Researcher: The target is the RNA-binding protein KhpA from a Desulfobacteraceae bacterium: MGSIPNLIRTIVEEIVDHPEQIQINEVKSSQVTVIELNIAKEDNGLLIGKKGKVITSLRNIVDAAIGKQGMAGRIYFQIIGL

The starting binder is a nanobody: EVQLQESGGGLVQAGGSLRLSCAASGSISSYDLMGWYRQAPGKQREVVAVIDNDGIMVYVDSVKGRFTISRDNAKNTVYLQMNSLKPEDTAVYYCNVQGSRDILGPEWGKGTLVTVSS

Predicted structure:
Amino acid sequence: MGSIPNLIRTIVEEIVDHPEQIQINEVKSSQVTVIELNIAKEDNGLLIGKKGKVITSLRNIVDAAIGKQGMAGRIYFQIIGL
Amino acid sequence: EVQLQESGGGLVQAGGSLRLSCAASGSISSYDLMGWYRQAPGKQREVVAVIDNDGIMVYVDSVKGRFTISRDNAKNTVYLQMNSLKPEDTAVYYCNVQGSRDILGPEWGKGTLVTVSS
């Protein structure tokens, strides 16, 4: 799923103070993909945003992109370390 | 809000086995994804295994064939059976759970230490 991880990286790079610490990992089977985002701990507040508005918006965009894929399996997006 | 507690860690010789348990304070049947992660000293936390609500399991390559993730909804517990343990498996192991409405990411346990001696 190269397009969804690239979408996440592109958005998050413009939000955080330490874009060099962004890590995005995929763990896959034939039916399930888990996309994991890890960022610098000091950037947690920037990613969450006021009243969680930034992270909610990110989730909604990623969910829409996942839905467009029409995948036979499932794609989960986890943000590690928040 | 769920609270998670790992157990079953300890000291084991290489080649040995351990079974980790993760007890939840509430029902785990509503979570979409559950997982085990580990963090060795000086390293970042890494995925070990995840299981979804249909029972589909995913493992990191380094543990395939040696580790098995499972869940028991009646006991509100997620397990990691670890066989053929190696010194490089030494780490603090964390469980997590995530529901479809968890915007802020998964809920984490406090961790259990696994030490594998040569």

Where do they meet?

Modeller: Mostly along the target's strands. The binder's framework and CDR2 cover target Val27 and Val32, while other binder side chains meet target Tyr76, Gln78 and Ile80. CDR3 reaches Arg59 on a target helix. Numbering is sequential along each chain, not an antibody scheme. All structures and binding effects here are predictions and may be mistaken.

Researcher: What do Leu33Glu in CDR1 and Asn53Trp in CDR2 do in the first trial?

Modeller: They are predicted to be very harmful. Leu33 rests against target Val34, Tyr76 and Gln78, and Asn53 grazes target Arg74. The variant cannot be placed reliably. Burying a charge may be costly, but neither mutation is isolated.

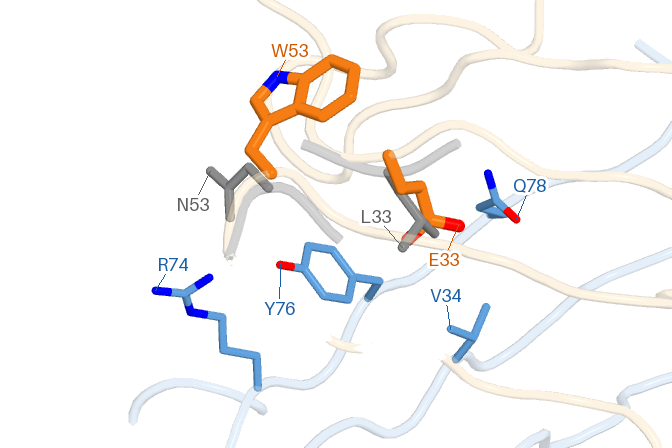
Leu33Glu and Asn53Trp near target Val34, Arg74, Tyr76 and Gln78, with old side chains gray, new ones orange and target residues blue. The close-ups each come from a single predicted structure, whose polar contacts are dashed; the discussion ignores those that don't recur across predictions.

Researcher: And Tyr59Trp in CDR2 with Gly105Tyr in CDR3?

Modeller: That pair is predicted to be harmful. Either ring at binder position 59 only brushes target Val27. Gly105 skims target Arg59 and Ile79, whereas Tyr105 lies against target Ile48. Binder Tyr37 loses its hydrogen bond to target Glu36, though the contacts give no clear cause.

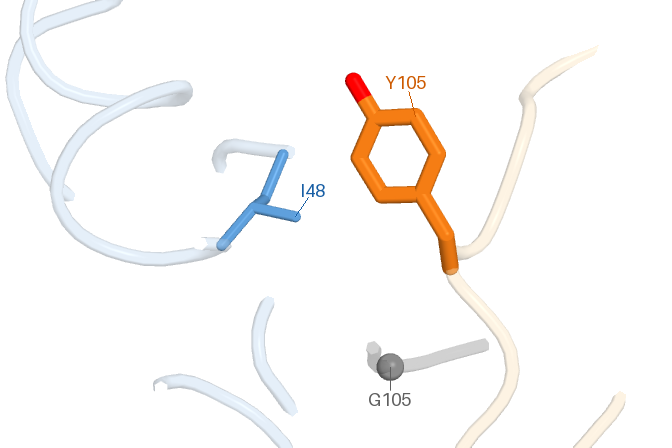
Gly105Tyr beside target Ile48.

Researcher: What about Asp54Trp in CDR2, with Asn96His and Ile103Trp in CDR3?

Modeller: These are predicted to be harmful. Asp54 has a salt bridge to target Arg74, Asn96 grazes target Gln78, and Ile103 contacts target Ile55 and Arg59. No dependable pose emerges afterwards, so lost charge and added bulk are only possible explanations.

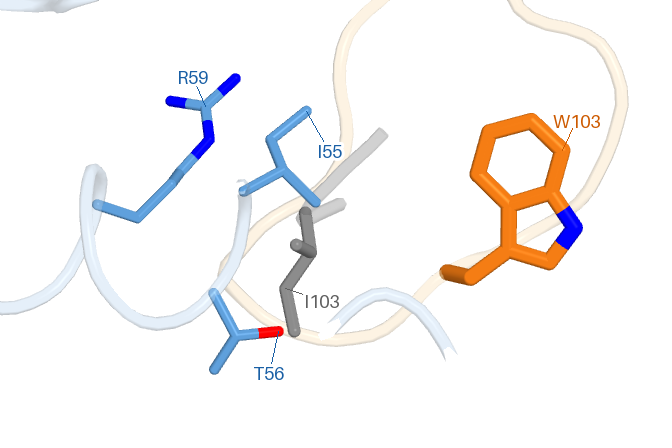
Ile103Trp with target Ile55, Thr56 and Arg59.

Researcher: How about Val58Leu in CDR2, with Gln98Leu and Pro106Asn in CDR3?

Modeller: Together they are predicted to be helpful, giving the best design so far. Leu58 keeps valine's contacts with target Val27, Lys28 and Val32 and also reaches Ser29. Leu98 gives up a hydrogen bond to target Gln78, and Asn106, like the proline, makes only light contact. The pose shifts: binder Asn96 now hydrogen-bonds to target Gln78, and framework Tyr37 and Arg45 settle against target Gln78 and Ile80. A closer fit may explain the gain, but no single mutation can be credited.

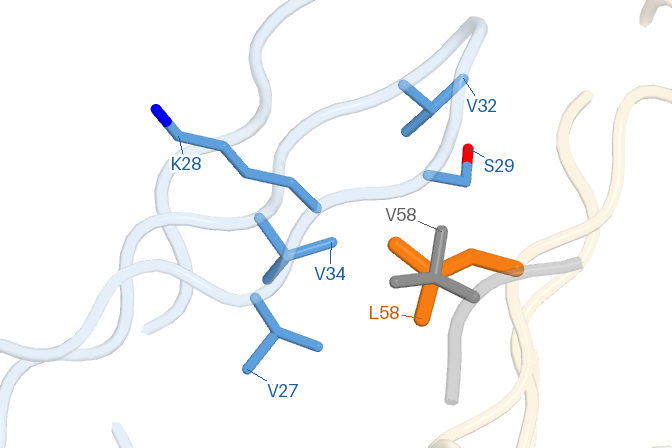
Val58Leu among target Val27, Lys28, Ser29, Val32 and Val34.

Researcher: From there, what of Asn96Arg, Leu98Pro and Asn106Val, all in CDR3?

Modeller: The prediction is that they are very harmful. Arg96 lacks asparagine's hydrogen bond to target Gln78, and the other two positions lose their light contacts. Framework packing on target Gln78 and Ile80 also diminishes, and salt bridges gained with target Arg74 apparently cannot compensate.

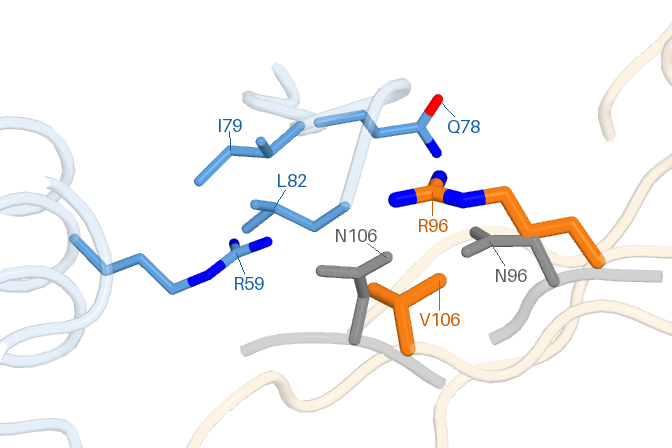
Asn106Val and Asn96Arg near target Arg59, Gln78, Ile79 and Leu82.

Researcher: What does Asn53Ser do alone?

Modeller: It is predicted to be harmless, changing little, and is not kept. Neither small polar side chain has a lasting contact with the target.

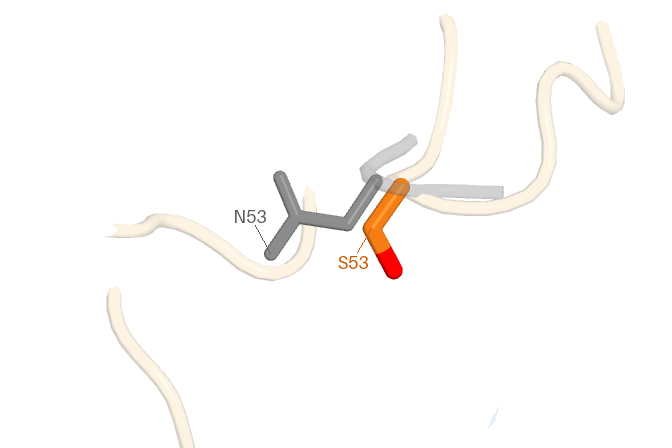
Asn53Ser, with no target residue close enough to draw.

Researcher: And Leu33Trp with Ile56Ser in CDR2?

Modeller: This trial is predicted to be very harmful. Leu33 sits against target Tyr76, and Ile56 against target Gln31 and Val32. The variant has no trustworthy pose. Tryptophan may crowd its site, or serine may leave a hydrophobic surface uncovered.

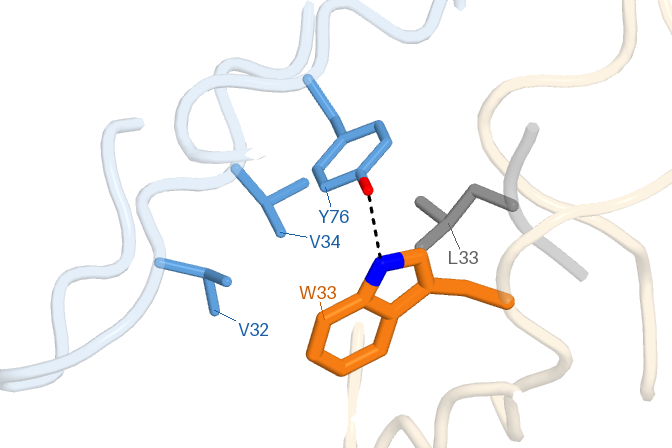
Leu33Trp beside target Val32, Val34 and Tyr76.

Researcher: What happens with just Leu98Val?

Modeller: It is predicted to be very harmful. Leucine lightly touches target Arg59, Tyr76, Phe77 and Gln78, while valine no longer reaches Tyr76. Binder Trp108 also loses a hydrogen bond to the backbone of target Leu82. The shorter, beta-branched side chain may reshape CDR3, so even a lightly contacting residue can matter.

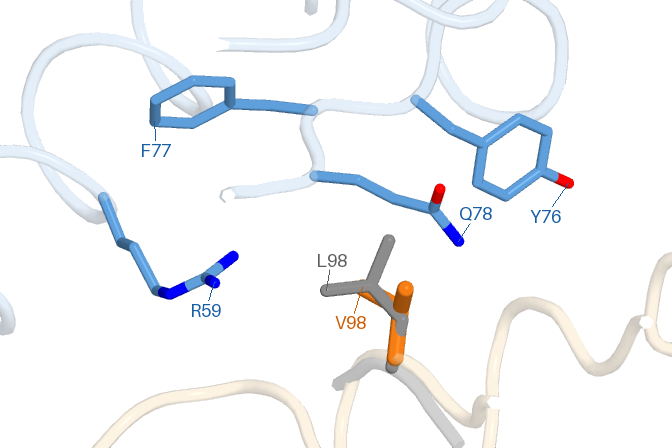
Leu98Val with target Arg59, Tyr76, Phe77 and Gln78.

Researcher: How does Asp102Pro in CDR3 fare?

Modeller: It is predicted to be helpful and joins the best design so far. Neither residue holds a target contact, but framework Val47 gains a backbone hydrogen bond to target Glu36. Proline restricts backbone motion and may steady the loop, an indirect effect the contacts cannot confirm.

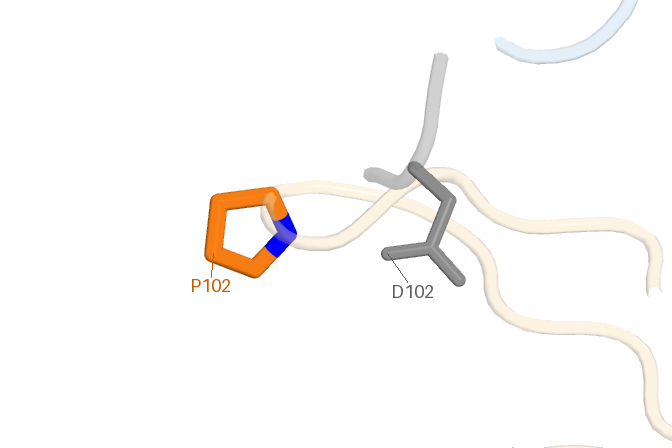
Asp102Pro, with no target residue near enough to show.

Researcher: And Asp52Thr in CDR2?

Modeller: That mutation is predicted to be harmful. Asp52 both leans on target Tyr76 and hydrogen-bonds to it, while threonine keeps only the packing. The carboxylate probably suits the tyrosine hydroxyl better.

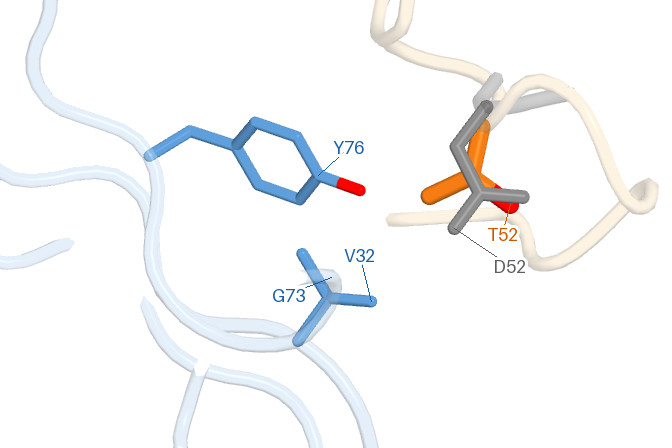
Asp52Thr near target Val32, Gly73 and Tyr76.

Researcher: What about Leu33Lys, with Ser100Leu and Leu104Trp in CDR3?

Modeller: The combination is predicted to be very harmful. Of the original residues, only Leu33 has a steady partner, target Tyr76, and the variant's placement is uncertain. Every trial replacing Leu33 fares badly, suggesting that leucine fits there, although each includes other mutations.

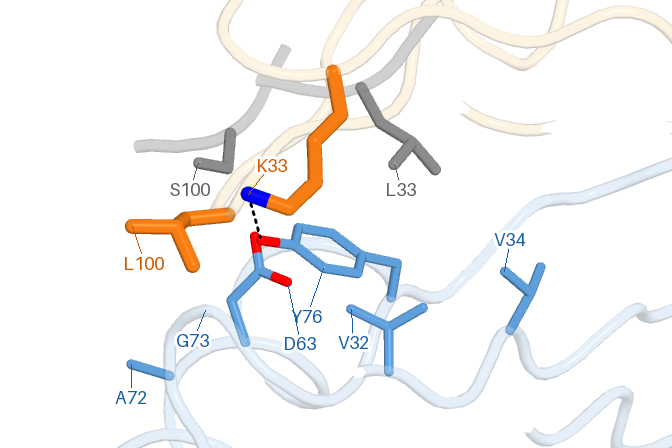
Leu33Lys and Ser100Leu with target residues including Val32, Val34, Asp63 and Tyr76.

Researcher: Suppose Asn53Ser comes with Leu104Ser?

Modeller: Together they are predicted to be harmful. Neither position steadily contacts the target before or after, but binder Val47 loses its bond to target Glu36, and binder Asn106 moves from target Leu82 to Arg59. Since Asn53Ser alone is neutral in an earlier design, suspicion falls on Leu104Ser.

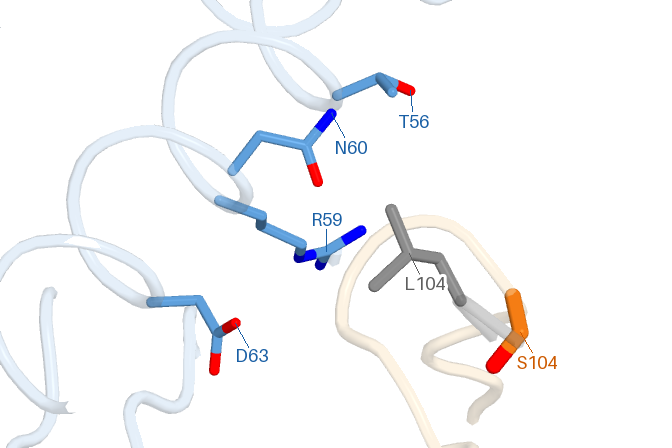
Leu104Ser near target Thr56, Arg59, Asn60 and Asp63.

Researcher: How do Leu58Tyr, Asn96Ser and Leu104Gln fare together?

Modeller: They are predicted to be very harmful. Leu58 nestles among target Val27, Lys28, Ser29, Val32 and Thr33, binder Asn96 hydrogen-bonds to target Gln78, and Leu104 has no lasting partner. The variant finds no reliable position. Tyrosine may be too large for its site, or serine too short to keep the bond, but the effects cannot be separated.

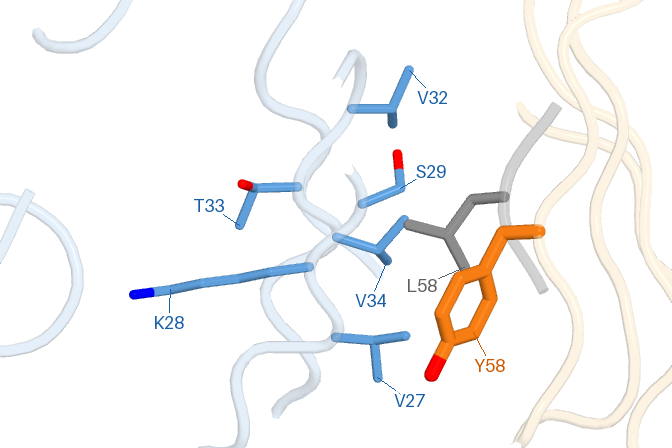
Leu58Tyr among target Val27, Lys28, Ser29, Val32, Thr33 and Val34.

Researcher: What follows from Met34Leu in CDR1 and Gly105Ser?

Modeller: They are predicted to be helpful, and both enter the best design so far. Binder position 34 has no steady contact either way. Unlike the glycine, Ser105 makes a backbone hydrogen bond to target Arg59. Binder Gly99 gains one too, and binder Leu104 settles onto target Thr56. CDR3 seems better seated on the helix, though either mutation could contribute.

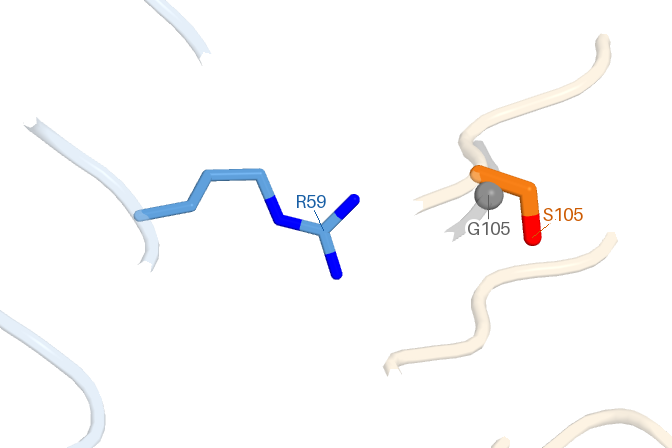
Gly105Ser beside target Arg59.

Researcher: On that design, what do Asp52Thr and Leu104Ser do?

Modeller: The pair is predicted to be very harmful. Thr52 again lacks the hydrogen bond to target Tyr76, and Ser104 keeps leucine's contact with target Arg59 but not Thr56. Binder Gly99 and Ser105 both lose their backbone bonds to target Arg59, suggesting that the leucine helps hold the loop against the helix.

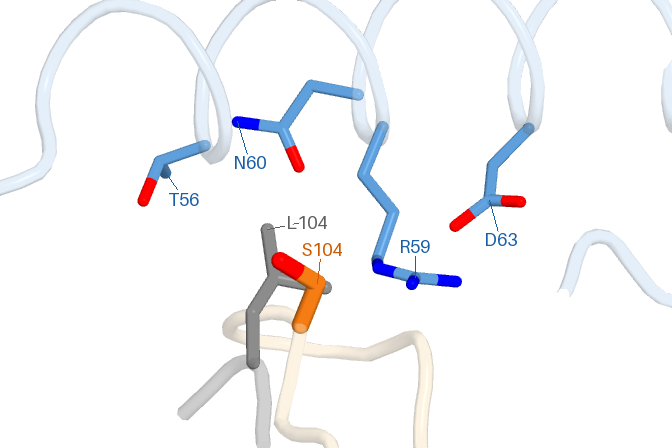
Leu104Ser with target Thr56, Arg59, Asn60 and Asp63.

Researcher: And Asp52Thr with Ser100Val?

Modeller: This is predicted to be harmful. Val100 rests on target Asp63, which serine only brushes, but Thr52 once more forfeits the bond to target Tyr76. Binder Asn106 also loses a hydrogen bond to the backbone of target Ile79. The lost bonds may outweigh the added packing.

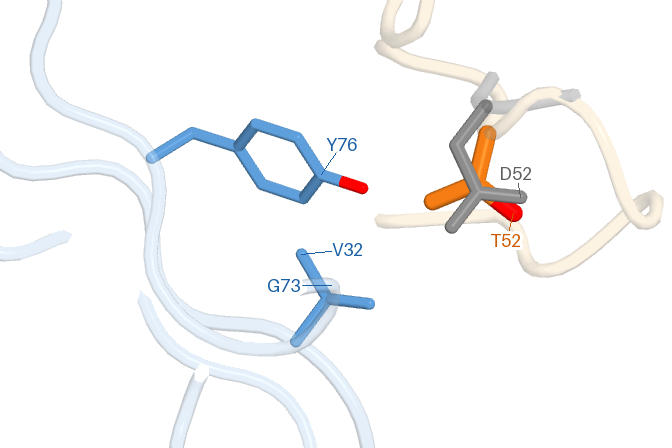
Asp52Thr beside target Val32, Gly73 and Tyr76.

Researcher: What does Ser100Val do by itself?

Modeller: Alone it is predicted to be harmless, with no clear gain, and is not kept. Valine again sits on target Asp63, and binder Arg101 forms a salt bridge with that residue. However, binder Gly99 and Ser105 let go of target Arg59, so gains and losses may cancel. That points to Asp52Thr as the harmful part of the previous trial.

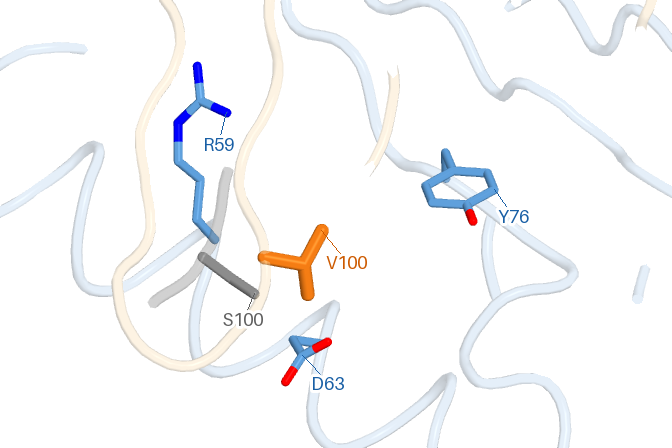
Ser100Val near target Arg59, Asp63 and Tyr76.

Researcher: Which design is best overall?

Modeller: The one carrying Met34Leu, Val58Leu, Gln98Leu, Asp102Pro, Gly105Ser and Pro106Asn. It is predicted to be far better than the start, with a confidently modelled interface. Its sequence is: EVQLQESGGGLVQAGGSLRLSCAASGSISSYDLLGWYRQAPGKQREVVAVIDNDGIMLYVDSVKGRFTISRDNAKNTVYLQMNSLKPEDTAVYYCNVLGSRPILSNEWGKGTLVTVSS

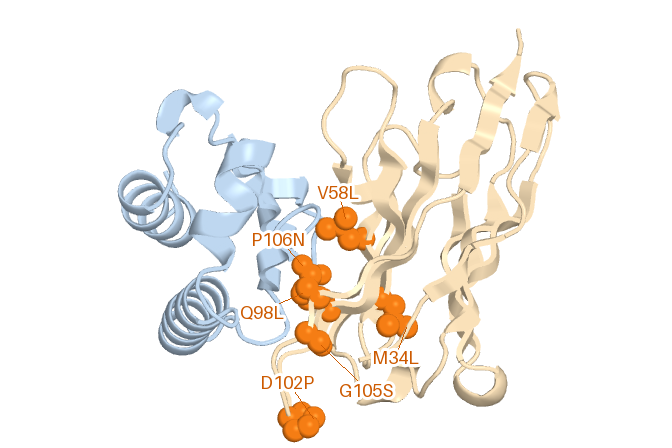
The whole final complex, with the target pale blue, the binder pale orange and side chains that differ from the start as orange spheres.

Researcher: What does this target want from a binder?

Modeller: The predictions favor hydrophobic cover over its strands and adjoining loops: binder Leu33 on target Tyr76, binder Val47, Ile56 and Leu58 around target Val27 and Val32, and the rings of binder Tyr37 and Trp108 on target Gln78 and Ile80. They also favor short polar side chains that supply hydrogen bonds, with binder Asp52 meeting target Tyr76, and binder Asn96 and Asn106 meeting target Gln78.

In CDR3, they favor Leu98, Pro102 and a loop seated on the helix, where binder Leu104 covers target Thr56 and binder Gly99 and Ser105 make backbone bonds to target Arg59.

They argue most clearly against valine at binder position 98 and threonine at 52, and probably against serine at 104. Charge or bulk at 33, serine at 56, tyrosine at 58 and replacements for Asn96 also look unfavorable, though that evidence comes only from combined mutations.